# A nanobody against a DNA polymerase, one side chain at a time

Our target is a DNA polymerase, or possibly one domain of it: MKIALETLNKVVVRLQQKEPVTDIEKDMLLGLLNSVYSYYKQMEDISMLDVLIVLYERLTGVKADKKEEMERFIEKFTAKGLVKLLDNLEQKGKRQKESKVDEMFINETRMYYKVVANKIKERGII

Our starting binder is a nanobody of 124 residues: EVQLLESGGGEVQPGGSLRLSCAASGFTVENYHMSWYRQAPGKQREWVSIISFLGVTFYAESVKGRFTISRDNAKNTLYLQMSSLRAEDTAVYYCARVEGLARAALRNSGIDYWGQGTLVTVKP

Predicted starting complex, target first:
């Protein structure tokens, strides 16, 4: 996974610099995106989800719904993974409020929290 | 100064109903996770129910379908509606402000403040 993460970092840099990608590079980059997505999903780690969504939108031109993508991403998380994620989102929300970040980011964290809490409730974990 | 004041406890027949209230002062209930705990004689305090700061509710398995947690943000008050009461529900019930949902519900930890408690007795 380290090689895939290094390649993803290079993709992020190139897209931030607005460098064009060829169709062959696009297909390869989508393949790497899927690999990184699967890795973070298996690790039950959402830290790259927002970045992966943005990269997917830029490579495909297809807009994604963050709520639906989060629901899909966590669908098969373990009970332990969902609880850990809920705790992490609570702490993130506290840090964002203390740091006075843009309300858009606070609202996104709250939306993700509600998605996770509802999944926990649905599965009877709490 | 943060204060939590429970009320509404009393004696009730099996199958009966009670509504517990928790009047909060010194903070805004809407902004926090709020929880009910109970302690039966000779037992450890156990988690009963929680309402997250975003309004998502959870219940201990022993009370699901019988108890309902709610809040009235205008009155800064937390409620526990109890129905179909059983002898094993006899306990002192405590209102609490808690740091996190899973910490409170699964690990019985992260409790910021407790109320004084209100006694619920379900007569056999």
């Amino acid at each position: 996974m380290k090689i895939a993460l290094e390649t993803l970092n290079k993709v992020v840099v190139r897209l931030q610099q607005k460098e064009p990608v060829t169709d062959i590079e696009k297909d390869m980059l989508l393949g790497l995106l899927n690999s990184v997505y699967s890795y973070y999903k298996q690790m039950e780690d959402i830290s790259m989800l927002d970045v992966l969504i943005v990269l997917y939108e830029r490579l495909t031109g297809v807009k994604a719904d963050k709520k639906e993508e989060m629901e899909r991403f966590i669908e098969k998380f373990t009970a332990k993974g969902l609880v850990k994620l809920l705790d992490n989102l609570e702490q993130k929300g506290k840090r964002q409020k203390e740091s006075k970040v843009d309300e858009m980011f606070i609202n996104e964290t709250r939306m993700y929290y509600k998605v996770v809490a509802n999944k926990i409730k649905e599965r009877g974990i709490i | 100064e943060v204060q939590l004041l429970e009320s509404g406890g009393g004696e009730v027949q099996p199958g009966g109903s009670l509504r517990l209230s928790c009047a909060a002062s010194g903070f805004t209930v809407e902004n926090y996770h709020m929880s009910w705990y109970r302690q039966a004689p000779g037992k450890q305090r156990e988690w009963v129910s929680i309402i997250s700061f975003l309004g998502v509710t959870f219940y201990a398995e022993s009370v699901k379908g019988r108890f309902t947690i709610s809040r009235d943000n205008a009155k800064n008050t937390l409620y526990l509606q109890m129905s179909s009461l059983r002898a094993e529900d006899t306990a002192v019930y405590y209102c609490a402000r808690v740091e996190g949902l899973a910490r409170a519900a699964l690990r019985n930890s992260g409790i910021d403040y407790w109320g004084q408690g209100t006694l619920v007795t379900v007569k056999p």

The site is mostly helical. The nanobody's CDR2 loop lies along the target's R110, Y113, K114, A117 and K121, while CDR3 reaches the target's V83, L86, D87 and E90. Both also touch the target's I126, a loop residue, and CDR1 adds a hydrogen bond from H33 to the target's E90. Numbering runs sequentially along each chain, with no antibody scheme.

Every structure and binding effect here is computed, not measured, and may be mistaken. At each step we make one mutation in the working design, the best so far, and compare the two.

## The far end of CDR2

We begin with V to M at position 56, in CDR2, which comes out ahead in the prediction. Valine rests against the target's K114 and A117. Methionine keeps A117 and trades K114 for N118, while the binder's F58 loses touch with the target's I120. A longer, flexible hydrophobic side chain may follow this helix surface better than a short, branched one. M56 joins the working design.

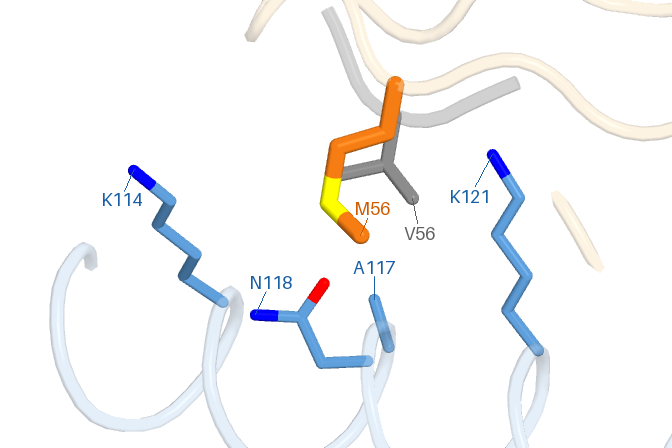
V to M at position 56, with the old side chain in gray, the new one in orange, and the target's K114, A117, N118 and K121 in blue. Each close-up shows one of several predicted models, with close polar atoms joined by dashes; the text follows the consensus of the predictions, so the two can differ.

## Around the target's I126

Next is L to F at position 106, in CDR3. It underperforms in silico. Leucine touches the target's V83 and I126, and the ring adds I125. The binder's A102 and R103 also gain contact with the target's D87, R103 through a salt bridge, but H33 loses its hydrogen bond to the target's E90. Perhaps the bulkier ring shifts the loop at a cost the new contacts cannot repay. We keep leucine.

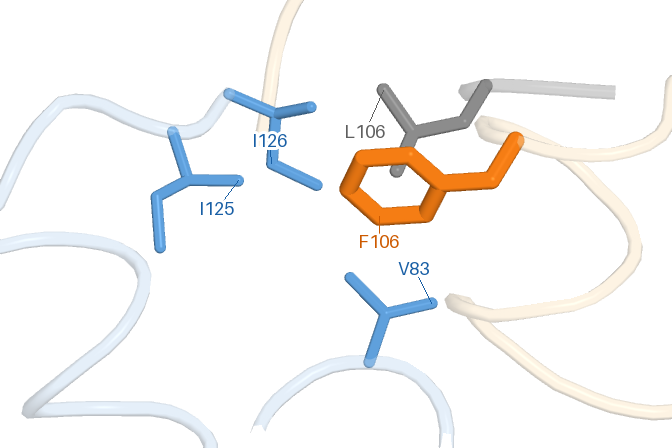
L to F at position 106, beside the target's V83, I125 and I126.

Back in CDR2, F to L at position 58 comes out far behind in the prediction. Phenylalanine lies against the target's K121 and I126, and with leucine the model cannot place the binder reliably. Both side chains are hydrophobic, so the ring's breadth or flatness probably matters.

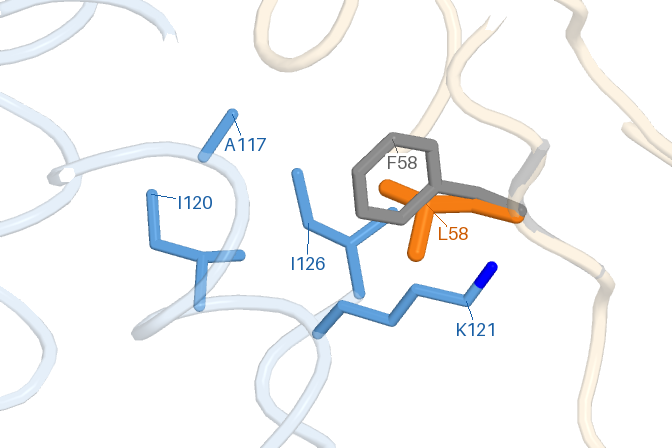
F to L at position 58, with the variant laid onto the earlier design's pose near the target's A117, I120, K121 and I126.

What about F to V at position 58? This too underperforms by a wide margin in silico, again without a trustworthy pose. Together, the two mutations suggest that smaller aliphatic groups cannot span the target's K121 and I126 as the ring does. F58 stays.

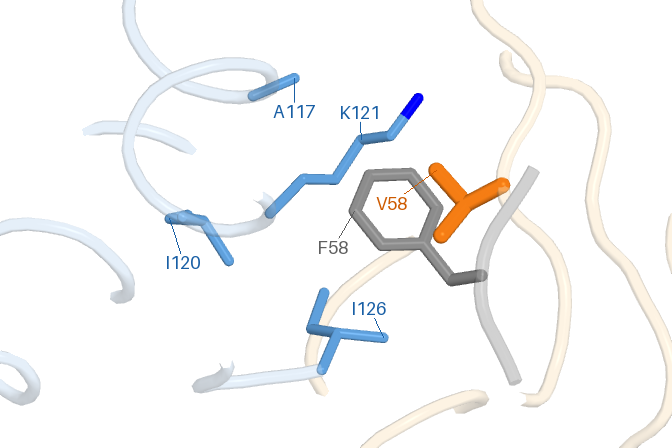
F to V at position 58, with the target's A117, I120, K121 and I126.

## Within CDR3 and CDR1

With G to S at position 100, in CDR3, the design falls far behind in the prediction. Glycine only grazes the target's E90, yet the serine variant has no dependable placement. Glycine allows tight spaces and unusual backbone angles, and the loop may need one or the other, so we keep it.

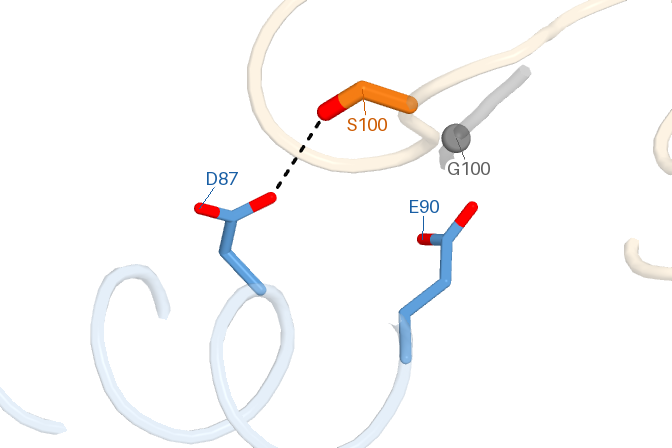
G to S at position 100, near the target's D87 and E90.

In CDR1, V to F at position 29 underperforms heavily in silico. Valine has no lasting contact with the target, and the variant's pose is uncertain, so contacts do not explain this result. A large ring might disturb the nanobody's own packing. V29 remains.

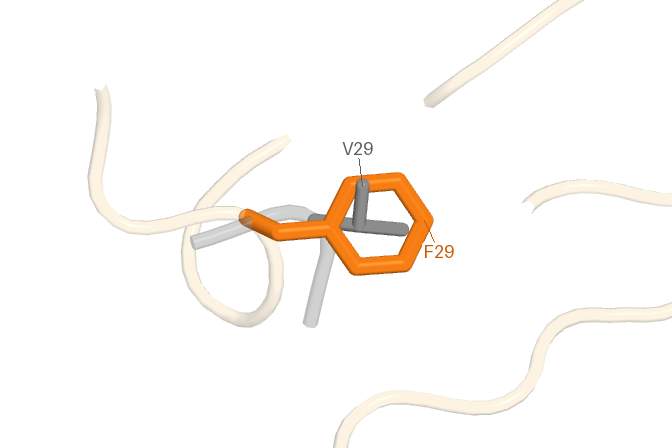
V to F at position 29, with the variant laid onto the earlier design's pose and no target residue close enough to draw.

Now take L to V at position 101, in CDR3, which comes out far ahead in the prediction. Leucine touches the target's L86 and I126 and makes a backbone hydrogen bond to E90. Valine keeps that bond and L86, leaves I126, and settles against E90 itself.

The effects spread. The binder's S52 now presses on the target's Y113 and hydrogen-bonds to it, and the binder's N31 bonds to the target's K97. Meanwhile the binder's H33 loses its bond to the target's E90, and F53 and M56 let go of the target's Y113 and N118, respectively. A more compact side chain plausibly lets the whole nanobody seat better. We carry V101 forward.

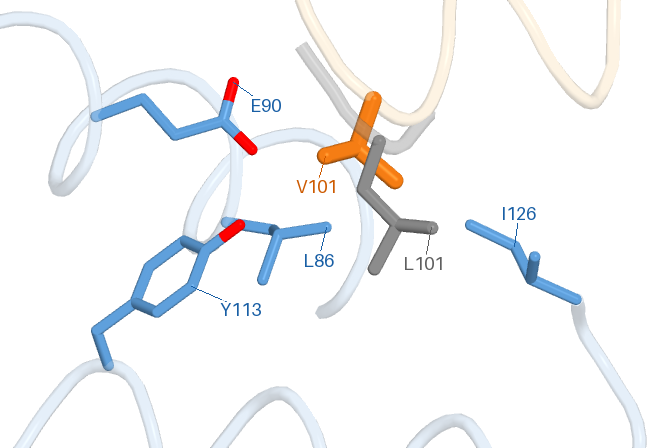
L to V at position 101, among the target's L86, E90, Y113 and I126.

## Around the target's Y113

Our next step, S to D at position 52 in CDR2, greatly underperforms in silico. Aspartate still hydrogen-bonds to the target's Y113 but loses serine's close packing there. Some neighbouring contacts are gained, but the binder's F53 leaves the target's G93 and K94, and N31 loses its bond to the target's K97. A charge may be costly to bury in such close quarters. Serine stays.

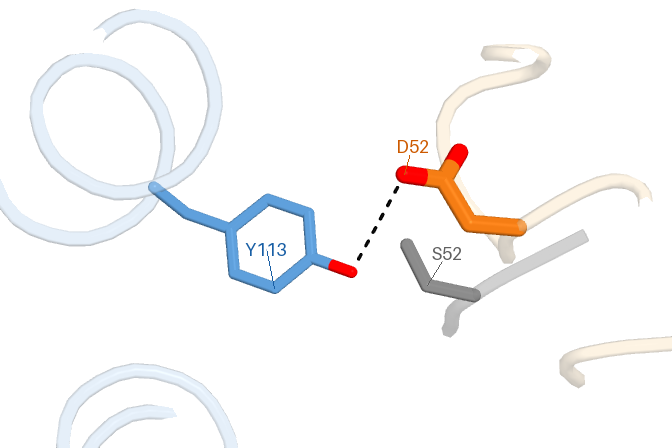
S to D at position 52, beside the target's Y113.

In the same loop, L to M at position 54 comes out about level in the prediction. Leucine leans on the target's Y113, and methionine reaches E90 and R110 as well. Either hydrophobic chain seems to cover this patch adequately, and the working design retains leucine.

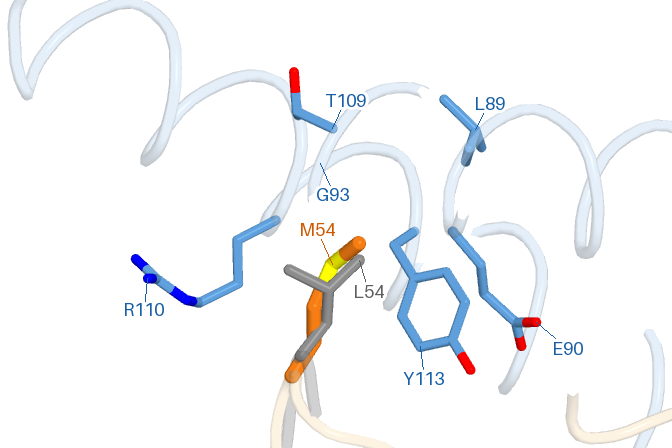
L to M at position 54, with target residues including E90, R110 and Y113.

## The margins of CDR3

A to S at position 105 comes out behind in the prediction. Both residues merely brush the target's I126, so the contacts offer no clear reason. Possibly a hydroxyl is less welcome beside that hydrophobic side chain. We stay with alanine.

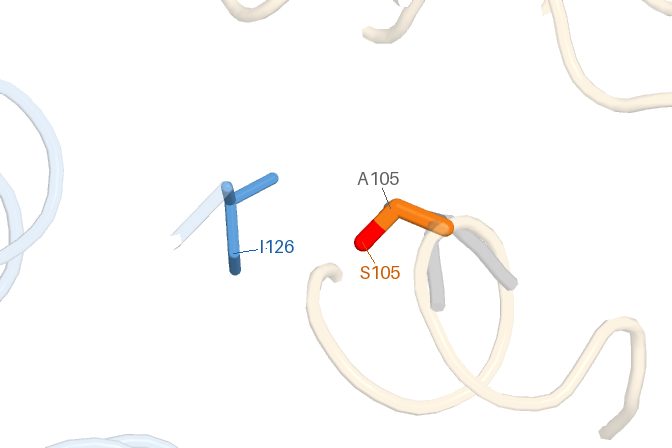
A to S at position 105, near the target's I126.

Further along CDR3, S to T at position 109 makes little difference in silico. Neither residue holds a contact with the target, so the extra methyl group presumably has nothing to add. The working design is unchanged.

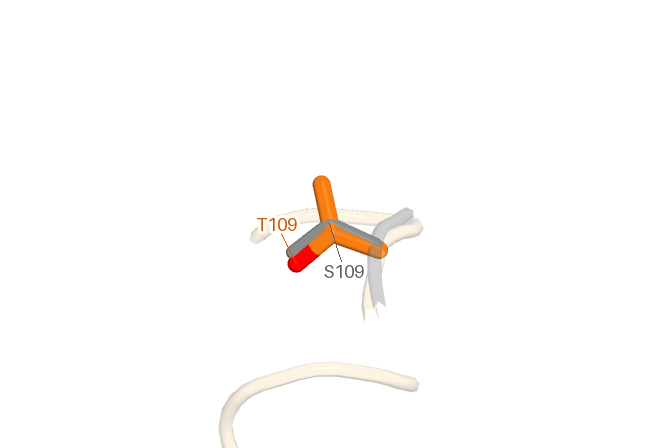
S to T at position 109, with no target residue near enough to be shown.

## The tip of CDR2

Here, F to L at position 53 outperforms the working design in silico. Phenylalanine lies across the target's E90, G93, K94 and K97. Leucine gives up E90, keeps the others and adds a backbone hydrogen bond to K97. That lysine also gains a backbone hydrogen bond with the binder's E30, replacing its bond with N31, and the binder's L54 picks up the target's G93 and R110. The smaller side chain may let the loop draw closer to the helix. L53 enters the working design.

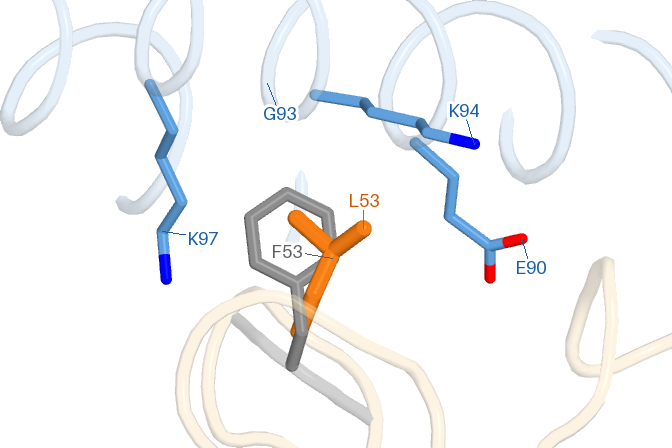
F to L at position 53, against the target's E90, G93, K94 and K97.

Next door, L to T at position 54 lands far behind in the prediction. Leucine now covers the target's G93, R110 and Y113, whereas threonine touches Y113 and K114. Despite gains elsewhere, the binder's E30 and S52 lose their hydrogen bonds, and L53 leaves the target's G93. Since methionine is tolerated, the position seems to need length and a hydrophobic surface, both of which threonine reduces. We keep L54.

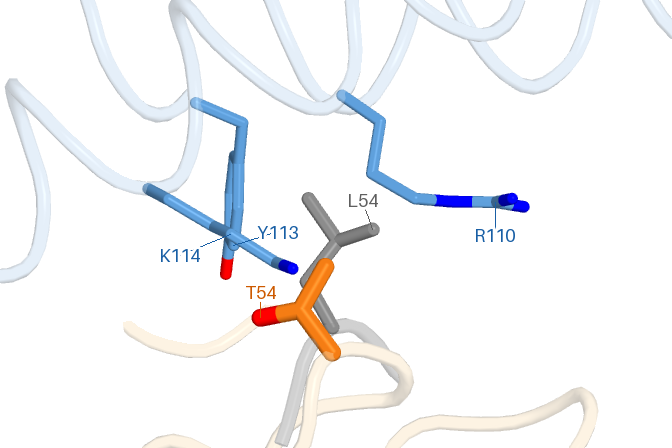
L to T at position 54, with the old binder laid onto the new pose beside the target's R110, Y113 and K114.

Then comes S to V at position 52, which underperforms by a large margin in silico. Serine both touches and hydrogen-bonds to the target's Y113, and with valine the model finds no convincing arrangement. Valine lacks the hydroxyl, but aspartate keeps a hydrogen bond and also fares poorly. Their shared problem may be size, and S52 remains.

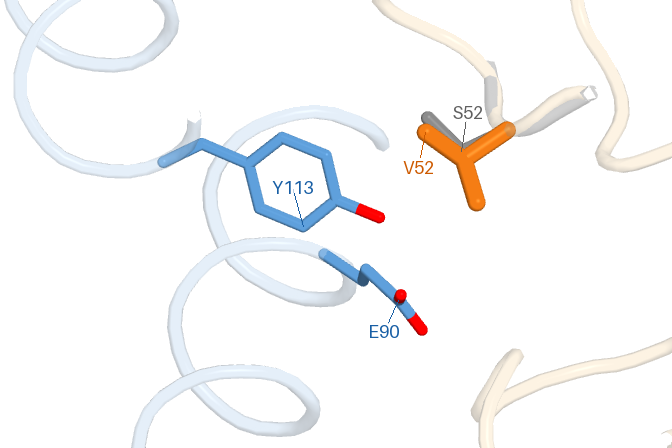
S to V at position 52, with the variant laid onto the earlier design's pose near the target's E90 and Y113.

## Beside the target's D87, K121 and E90

In CDR3, R to K at position 107 roughly ties in the prediction. Arginine forms a salt bridge with the target's D87 in the starting design, but by now it only skims that residue. Lysine makes no persistent contact. There is apparently little to lose, and we leave arginine in place.

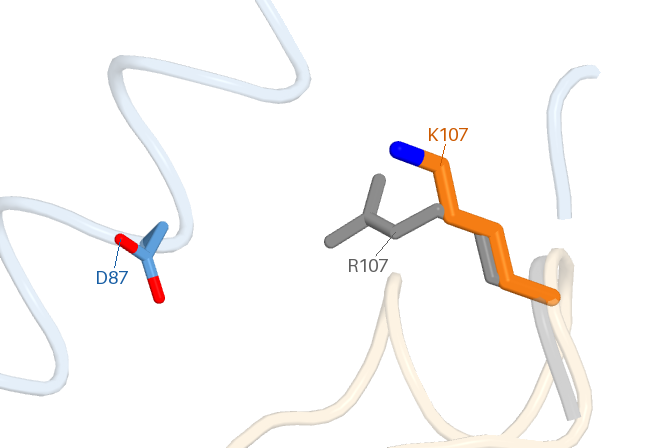
R to K at position 107, near the target's D87.

In CDR2, T to D at position 57 performs about equally in silico. Both residues make a backbone hydrogen bond to the target's K121, and aspartate adds a salt bridge. The binder's K64 also bonds to the backbone of the target's I126, and L106 regains contact with the target's V83. The cost of stripping water from the charges may cancel their attraction. T57 stays.

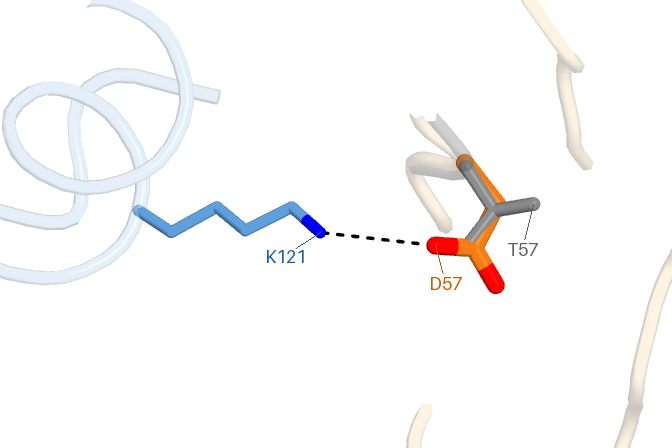
T to D at position 57, beside the target's K121.

Returning to CDR3, V to N at position 101 comes out far behind in the prediction. Valine nestles against the target's L86 and E90, with a backbone hydrogen bond to the latter, while asparagine leaves the pose unresolved. A polar amide probably suits the hydrophobic surface of L86 poorly. Alongside the leucine result, this suggests a need for something both compact and nonpolar. We keep valine.

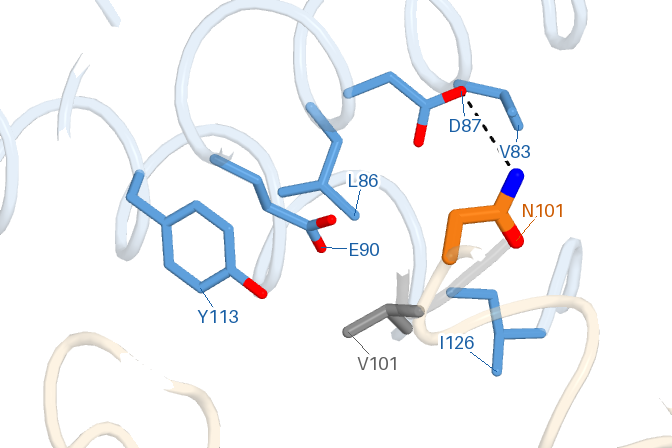
V to N at position 101, with target residues including L86, E90, Y113 and I126.

## The whole interface

The best design of the series carries F to L at position 53, V to M at position 56 and L to V at position 101. It comes out far ahead of the start in the prediction, with a confidently modelled interface.

Here is its sequence: EVQLLESGGGEVQPGGSLRLSCAASGFTVENYHMSWYRQAPGKQREWVSIISLLGMTFYAESVKGRFTISRDNAKNTLYLQMSSLRAEDTAVYYCARVEGVARAALRNSGIDYWGQGTLVTVKP

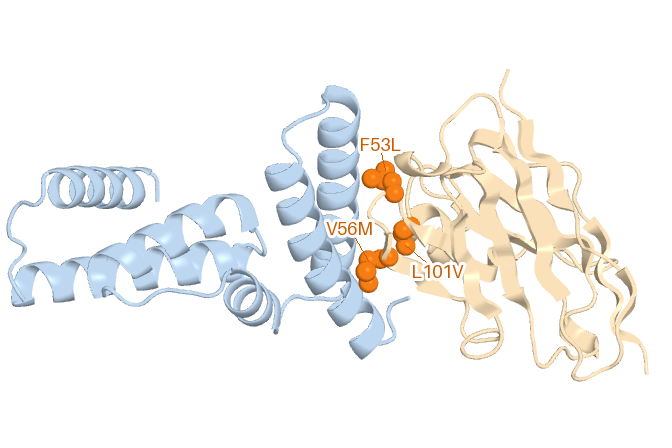
The whole final complex, with the target in pale blue, the binder in pale orange, and the side chains that differ from the start as orange spheres.

So what does this target want? The predictions favor a closely fitted, largely hydrophobic CDR2. That means a small serine at 52 to bond with the target's Y113, leucine at 53 over the target's G93, K94 and K97, and leucine or methionine at 54 against its R110 and Y113. They favor methionine at 56, along the target's Y113, K114 and A117, and an aromatic ring at 58, across its A117, K121 and I126.

In CDR3, they favor glycine at 100, a compact valine at 101 against the target's L86 and E90, and alanine at 105 and leucine at 106 near its I126, which the binder's framework W47 also touches. Backbone hydrogen bonds tie the binder's E30 and L53 to the target's K97, T57 to its K121, and V101 to its E90. Positions 57, 107 and 109 tolerate the mutations tried.

By the model, a design is less likely to bind with larger side chains at 29, 52, 100 or 106, polar ones at 54, 101 or 105, or a smaller aliphatic one at 58. On this surface, the predictions favor side chains that fit, and extra contacts alone are no assurance of that.